# Fitting a nanobody to the surface of RidA

The nanobody in this study covered a patch of the bacterial enamine deaminase RidA made of charged helical surfaces, short stretches of strand and the loops around them.

Target sequence: MNDSPSRRFLFPDGLAKVPGYTPVVEVRAGRTAYISGQVPTDEVGRLIGASDFEAQARQVFQNLERALRAADMDFSHVVKFGIYLTDMANLTAMRRVRDEFIGAAQPPASTLVQVAALGHPEWLFEVDAVAVAPLDAGA

Starting nanobody: QVQLQESGGGLVQPGGSLRLSCAASGFTFGDYPMRWYRQAPGEEREFVAFITPLGTSTNYADSVKGRFTISRDNGKNTLYLQMNSLKPEDTAVYFCVARLSYDRTSWGQGTQVTVSS

This is the structural model for those sequences.
């Protein structure tokens, strides 16, 4: 059989069950987009939401939506997030904002870390992504 | 059966306003982001606006920012597009769009908006 689903979400026995991400996302075929880390800036590079984590997080996910759409994709095509916080106190707020954007879609694989700093001292949040769409995606 | 049905289009003068509606059925509307697209004669379909499943965040094409507002009422399974300060360049068929699965996108039939004097 040469036809296959392009993508599987795997929950292996022996790994802890943690809400909010999928342990393994296997991709067999597809059109792949590597999306640079999105930061809480508007289209001209101005910070949105100074000292306001939720405002920054919404701007980051809005920028991810723009980046995905440039590749004719959306959040259902994301197979991996890289999530970078400067303060883990914002974890609950991050999860809430993320879920507002991904809705009913299966959560992708994810790495989440606290970092000492991002590319600018006022940035509280950054996300990069890998996304895969089917080669024969419907119109 | 998934259905998306747009309404509210028509002929309007430059500077005028219209409010488009899209009635959705056959899926759990509040679980999905929604989009408006438009297509002018002889052109490809172009993105207009995006809204998250619960309506908490939006994105717009640069050409409509500040003039158009996307919204939704999940209790009525309805998506809206408020179009203000309309220009002749906004003349197009407007489509309500849902991506319901990894490889399936549902499109409405479209509603014609014509901006001319």
């Amino acid at each position: 059989m040469n036809d296959s689903p392009s993508r599987r979400f795997l929950f292996p026995d022996g790994l802890a069950k943690v809400p909010g991400y999928t342990p393994v996302v296997e991709v067999r075929a597809g059109r792949t987009a590597y999306i640079s880390g999105q930061v809480p800036t508007d289209e001209v590079g101005r910070l949105i939401g100074a000292s306001d984590f939720e405002a920054q997080a919404r701007q980051v996910f809005q920028n991810l939506e723009r980046a995905l759409r440039a590749a004719d994709m959306d959040f259902s095509h994301v197979v991996k997030f890289g999530i970078y916080l400067t303060d883990m106190a914002n974890l609950t707020a991050m999860r809430r904002v993320r879920d507002e954007f991904i809705g009913a879609a299966q959560p992708p694989a994810s790495t989440l870390v606290q970092v000492a700093a991002l590319g600018h001292p006022e940035w509280l949040f950054e996300v990069d992504a890998v996304a895969v769409a089917p080669l024969d995606a419907g119109a | 059966q998934v259905q998306l049905q747009e309404s509210g289009g028509g002929l309007v003068q430059p500077g005028g306003s219209l409010r488009l509606s899209c009635a959705a059925s056959g899926f759990t509307f509040g679980d999905y982001p929604m989009r408006w697209y438009r297509q002018a004669p002889g052109e490809e379909r172009e993105f207009v606006a995006f809204i998250t499943p619960l309506g908490t965040s939006t994105n717009y094409a640069d050409s409509v920012k500040g003039r158009f507002t996307i919204s939704r009422d999940n209790g009525k399974n309805t998506l809206y597009l408020q179009m203000n300060s309309l220009k002749p360049e906004d003349t197009a068929v407007y489509f309500c769009v849902a991506r319901l699965s990894y490889d399936r996108t549902s499109w409405g039939q479209g509603t014609q908006v014509t901006v001319s004097s």

Every structure and every verdict on binding here came from computation, not experiment. Residues are numbered sequentially along each chain, not by an antibody scheme. Mutations were always in the binder, and each round was compared with the working design, the best found up to that point.

## 1. T52N and N59D

In CDR2, T52 lay against target E100 and F101, while N59 hydrogen-bonded to target Q62 and E65 and touched R66. Once T52N and N59D were introduced, the nanobody became a much weaker predicted binder. No reliable pose emerged, and the blame could not be divided.

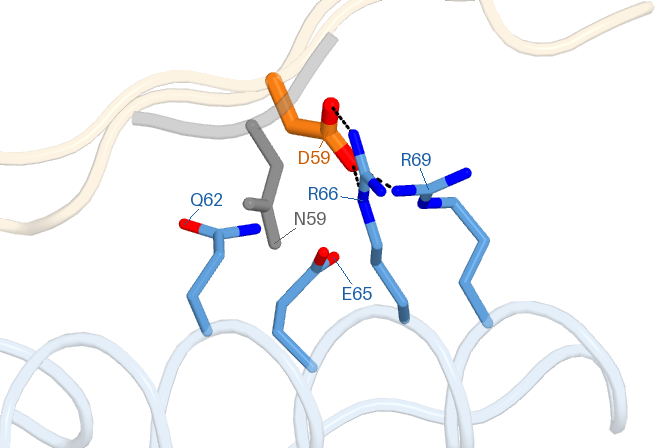
N59D beside target Q62, E65, R66 and R69, with the old side chain gray, the new one orange and target residues blue, as in all close-ups. Each close-up shows one of several predicted models, with close polar atoms joined by dashes; the text goes by what most predictions agree on, which may be fewer bonds.

## 2. Y102S and D103S

In CDR3, Y102 nestled among target R7, H77, V132, A133 and P134 and hydrogen-bonded to S6, H77 and V132. D103 only grazed target P134. Taken together, the two serines appeared to disfavor predicted binding strongly, leaving no dependable complex. Losing the well-connected tyrosine was the likelier cause, though it was not tested alone.

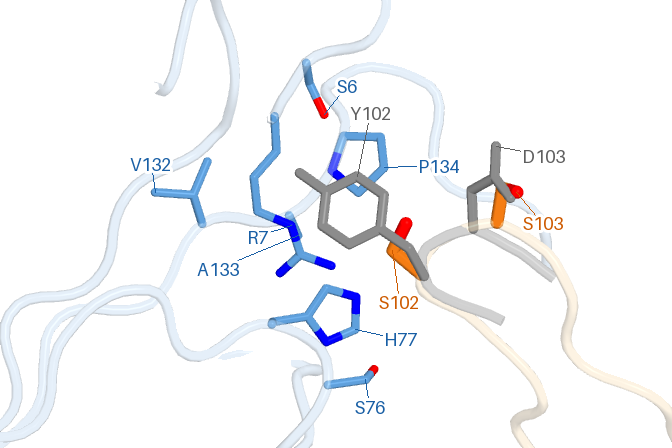
Y102S and D103S, overlaid on the earlier pose, near target S6, R7, H77, V132 and P134.

## 3. L54K, N59D and S101T

L54 in CDR2 had no lasting contact, N59 bonded to target Q62 and E65, and S101 in CDR3 brushed target S76. The three changes seemed to hurt predicted binding. D59 formed salt bridges with target R66 and R69, while K54 and T101 made no consistent contact. Lost hydrogen bonds and repulsion between D59 and target E65 may have offset the bridges.

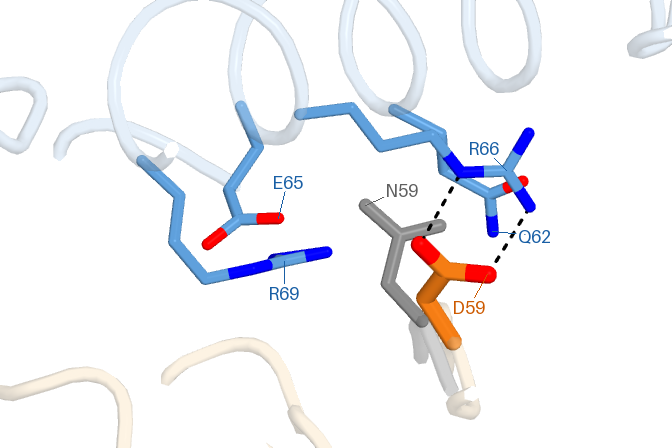
N59D among target Q62, E65, R66 and R69.

## 4. L54K, N59D and R99Y

The same two CDR2 mutations were joined by R99Y in CDR3, where the arginine had formed a salt bridge with target D74. With all three introduced, the nanobody became a tighter predicted binder and the new working design.

D59 again bridged to target R66 and R69, K54 stayed free, and Y99 rested against target D74 and H77. The contrast with round 3 suggested a benefit from the aromatic ring, although keeping S101 could also have mattered.

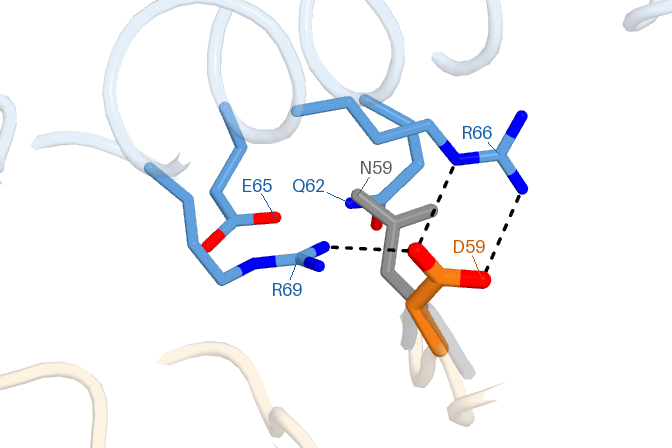
N59D facing target Q62, E65, R66 and R69.

## 5. S101E

Binder S101 skimmed target S76 and H77. Taken on its own, S101E appeared to disfavor binding in the model. The glutamate only brushed target N2 and S76, and binder R35 in CDR1 traded its salt bridge with target D74 for contacts with R69 and M73. An added negative charge near D74 may have been unwelcome, but the contacts did not establish that.

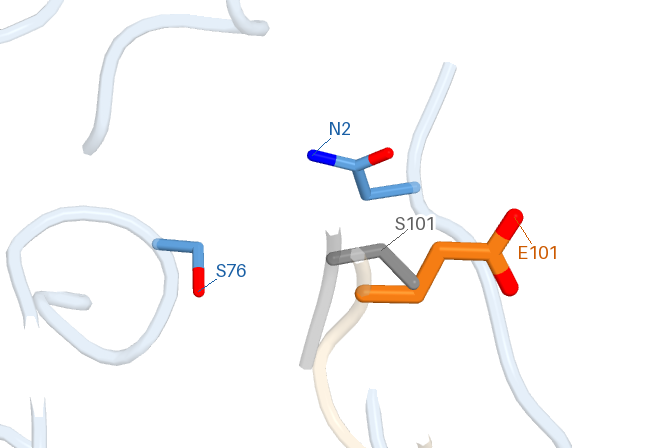
S101E near target N2 and S76.

## 6. Y99R and D103F

Binder Y99 covered target D74 and H77, while D103 made glancing contact with target S4 and P134. The paired change seemed to hurt predicted binding badly, and the pose became uncertain. Arginine at 99 had supported a complex in the starting design, so D103F or the combination may have been responsible.

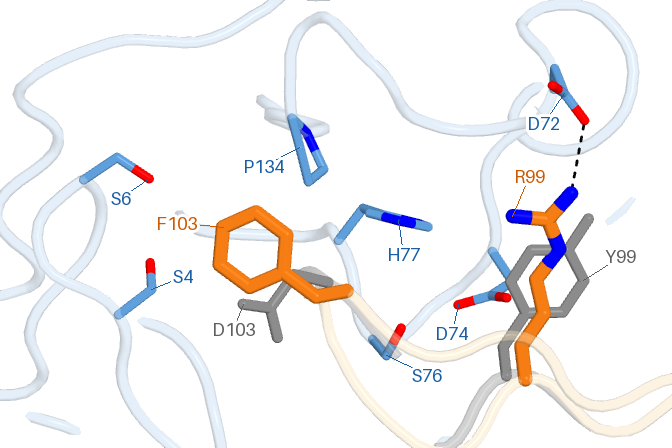
Y99R and D103F near target S4, D74, H77 and P134.

## 7. T52N

Binder T52 still leaned on target E100 and F101. Once T52N was introduced alone, the nanobody became a far weaker predicted binder. N52 touched only target F101. Binder T56 also lost contact with target E100, though P53 gained it, and the bridge from binder R35 to target D74 disappeared. With these neighbors, asparagine probably seated the loop less well.

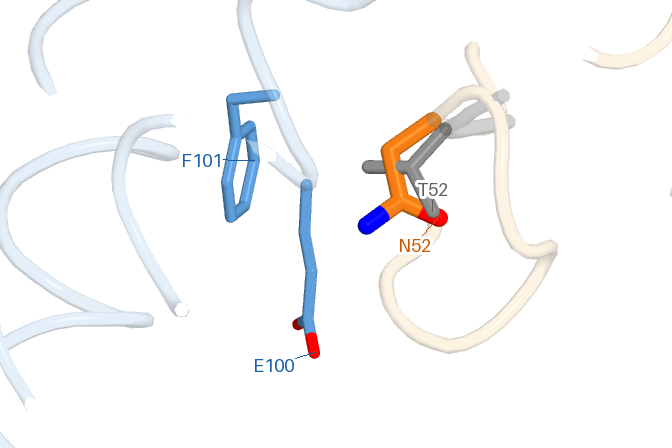
T52N next to target E100 and F101.

## 8. Y99H

The ring of binder Y99 spanned target D74 and H77. By itself, Y99H appeared to work against predicted binding. Histidine reached only D74, while binder Y102 gained contact with target H77 and lost V132. A smaller, more polar ring probably covered this spot less effectively.

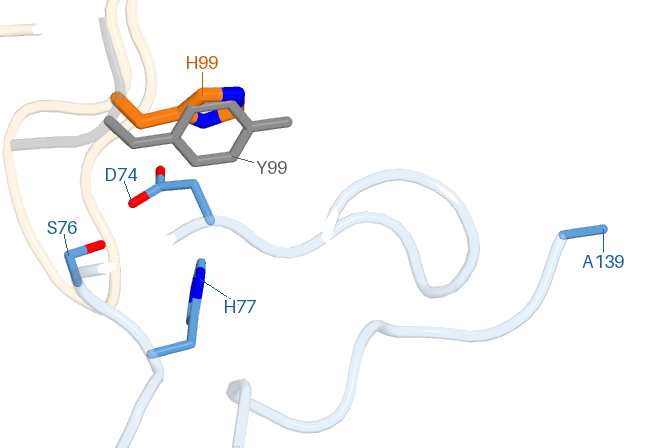
Y99H near target D74, S76 and H77.

## 9. S57I, D59L and S101R

In CDR2, S57 touched target F101 and D59 paired with target R66 and R69, while binder S101 lay at the rim by target S76 and H77. This set of changes seemed to do severe harm to predicted binding, and no convincing pose remained. Leucine could not preserve the salt bridges, a plausible cause that was not isolated.

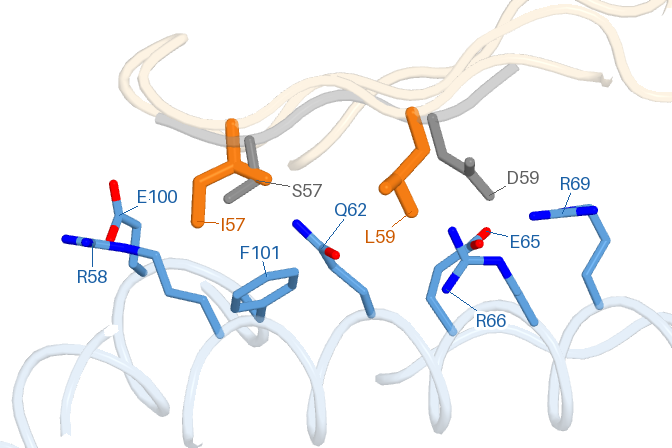
D59L and S57I near target Q62, E65, R66, R69 and F101.

## 10. D31R, F50R and Y102E

D31 in CDR1 shared a backbone hydrogen bond with target A104, and F50 in CDR2 pressed against target Q62, E65 and F101. Binder Y102 sat among target R7, V132, P134 and their neighbors. With the three mutations in place, predicted binding was far weaker and the nanobody could not be placed reliably. Replacing two well-packed rings with charges likely removed too much of the interface.

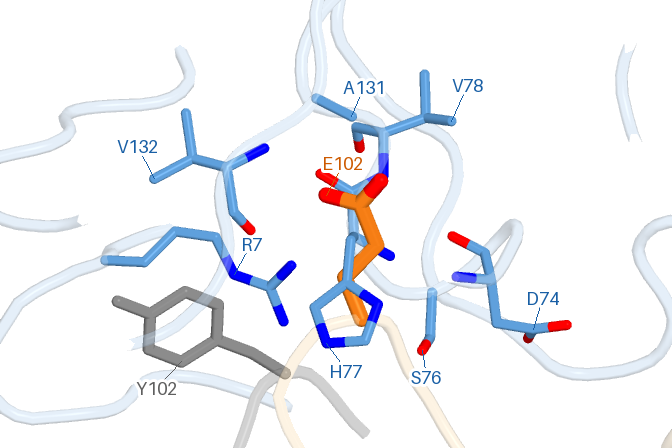
Y102E, overlaid on the earlier pose, near target R7, H77 and V132.

## 11. P53I

P53 in CDR2 rested on target F101. Taken on its own, P53I appeared to favor predicted binding, and it entered the working design.

I53 packed against target E100 and G103 and made a backbone hydrogen bond with E100. Proline lacks an amide hydrogen, so replacing it may have enabled that bond and let the loop settle closer. Binder T52 and K54 also gained interactions with target E100, and binder T56 bonded to target R58.

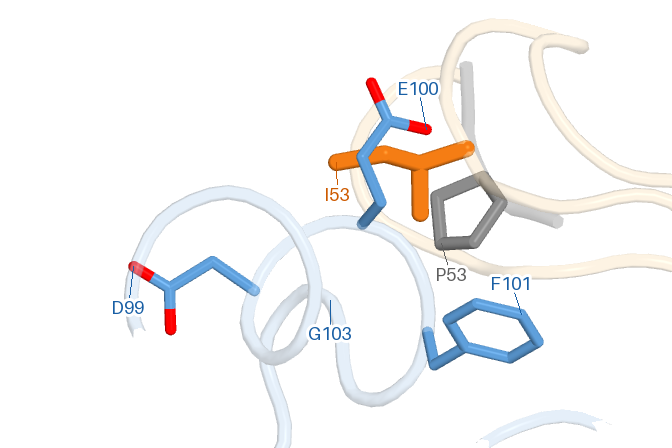
P53I beside target D99, E100, F101 and G103.

## 12. D31N

Binder D31 touched target A104 and bonded to its backbone. The D31N change seemed to do essentially nothing to predicted binding and was not kept. N31 lost the packing but retained the backbone bond, which presumably did not depend on side-chain charge.

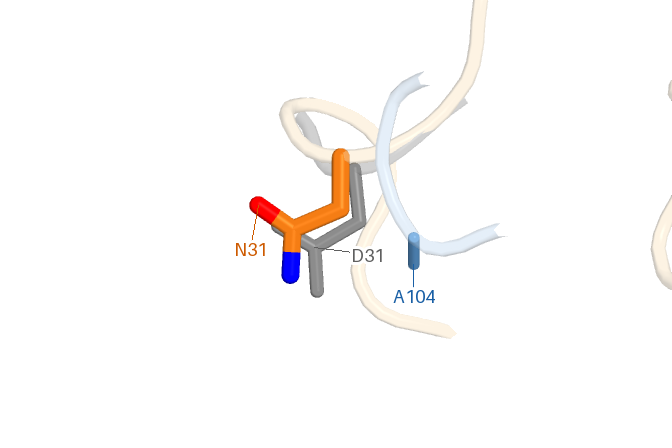
D31N next to target A104.

## 13. F50K and R104K

Binder F50 lay across target Q62, E65 and F101, whereas R104 in CDR3 had no stable partner. Once both lysines were introduced, the nanobody became a much weaker predicted binder with no trustworthy pose. As in round 10, suspicion fell on the lost F50 ring, though it was never replaced alone.

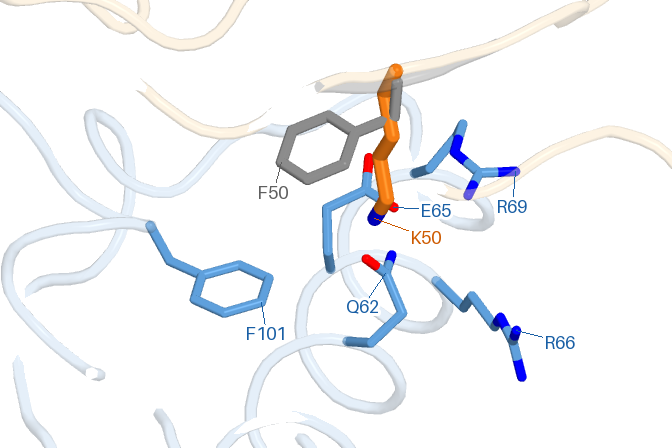
F50K, overlaid on the earlier pose, among target Q62, E65, R66, R69 and F101.

## 14. S101R

Binder S101 just reached target S76. Alone, S101R appeared neutral for predicted binding, so serine stayed. The arginine merely grazed target N2 and S76, and binder T52 and K54 each lost an interaction with target E100. Binder R35 let go of target D74 as in round 5, so that loss was unlikely to explain the glutamate's penalty by itself.

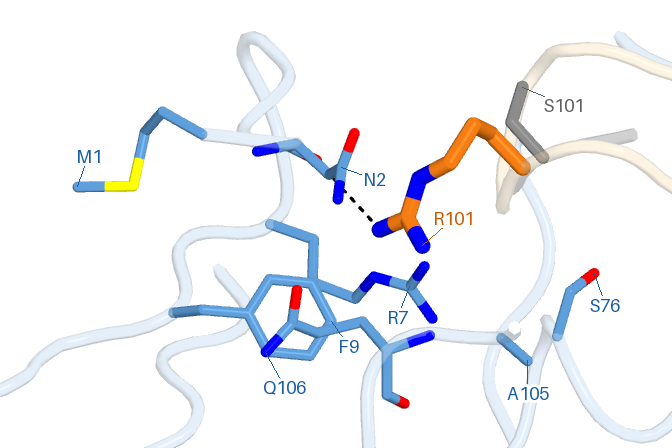
S101R near target N2, R7 and S76.

## 15. T52N and Y99F

Binder T52 now hydrogen-bonded to target E100 and touched both it and F101, while binder Y99 lay on target D74 and H77. The double change seemed to help predicted binding, and it became the working design.

F99 kept both contacts, suggesting that the hydroxyl was dispensable. N52 lost the hydrogen bond but packed on both target E100 and F101. Binder I53 traded target G103 for F101, and CDR1 lost its contacts with target A104. T52N had been costly in round 7, so I53 or F99 may have changed how it fitted. Neither mutation could be credited alone.

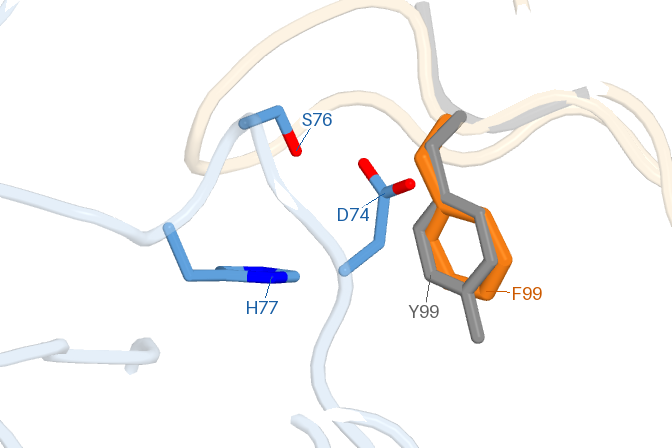
Y99F beside target D74, S76 and H77.

## What this target wants from a binder

The best design came from round 15 and carried T52N, P53I, L54K, N59D and R99F. Its predicted binding was far better than that of the starting nanobody, with a confidently modelled interface.

Final nanobody: QVQLQESGGGLVQPGGSLRLSCAASGFTFGDYPMRWYRQAPGEEREFVAFINIKGTSTDYADSVKGRFTISRDNGKNTLYLQMNSLKPEDTAVYFCVAFLSYDRTSWGQGTQVTVSS

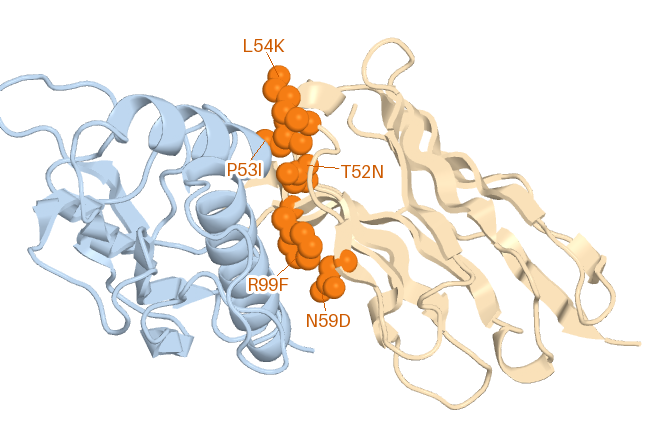
The final complex, with the target pale blue, the binder pale orange and side chains that differ from the start as orange spheres.

The predictions favored three aromatic positions in the binder: F50 across target Q62, E65 and F101, phenylalanine or tyrosine at 99 over target D74 and H77, and Y102 among target R7, V132 and P134. They also favored isoleucine over proline at 53, where the backbone bonded to target E100, with binder N52, K54 and T56 gathered around the same glutamate.

Complementary charges completed the modelled interface. Binder D59 paired with target R66 and R69, R35 with target E65, and framework K65 with target E43, although the benefit of D59 was never isolated.

The predictions argued against histidine at binder position 99, glutamate at 101, and combinations that removed the rings at 50 or 102 or put leucine at 59. Asparagine at 52 was favored only alongside I53 and F99, so it should not be assumed to transfer to another design.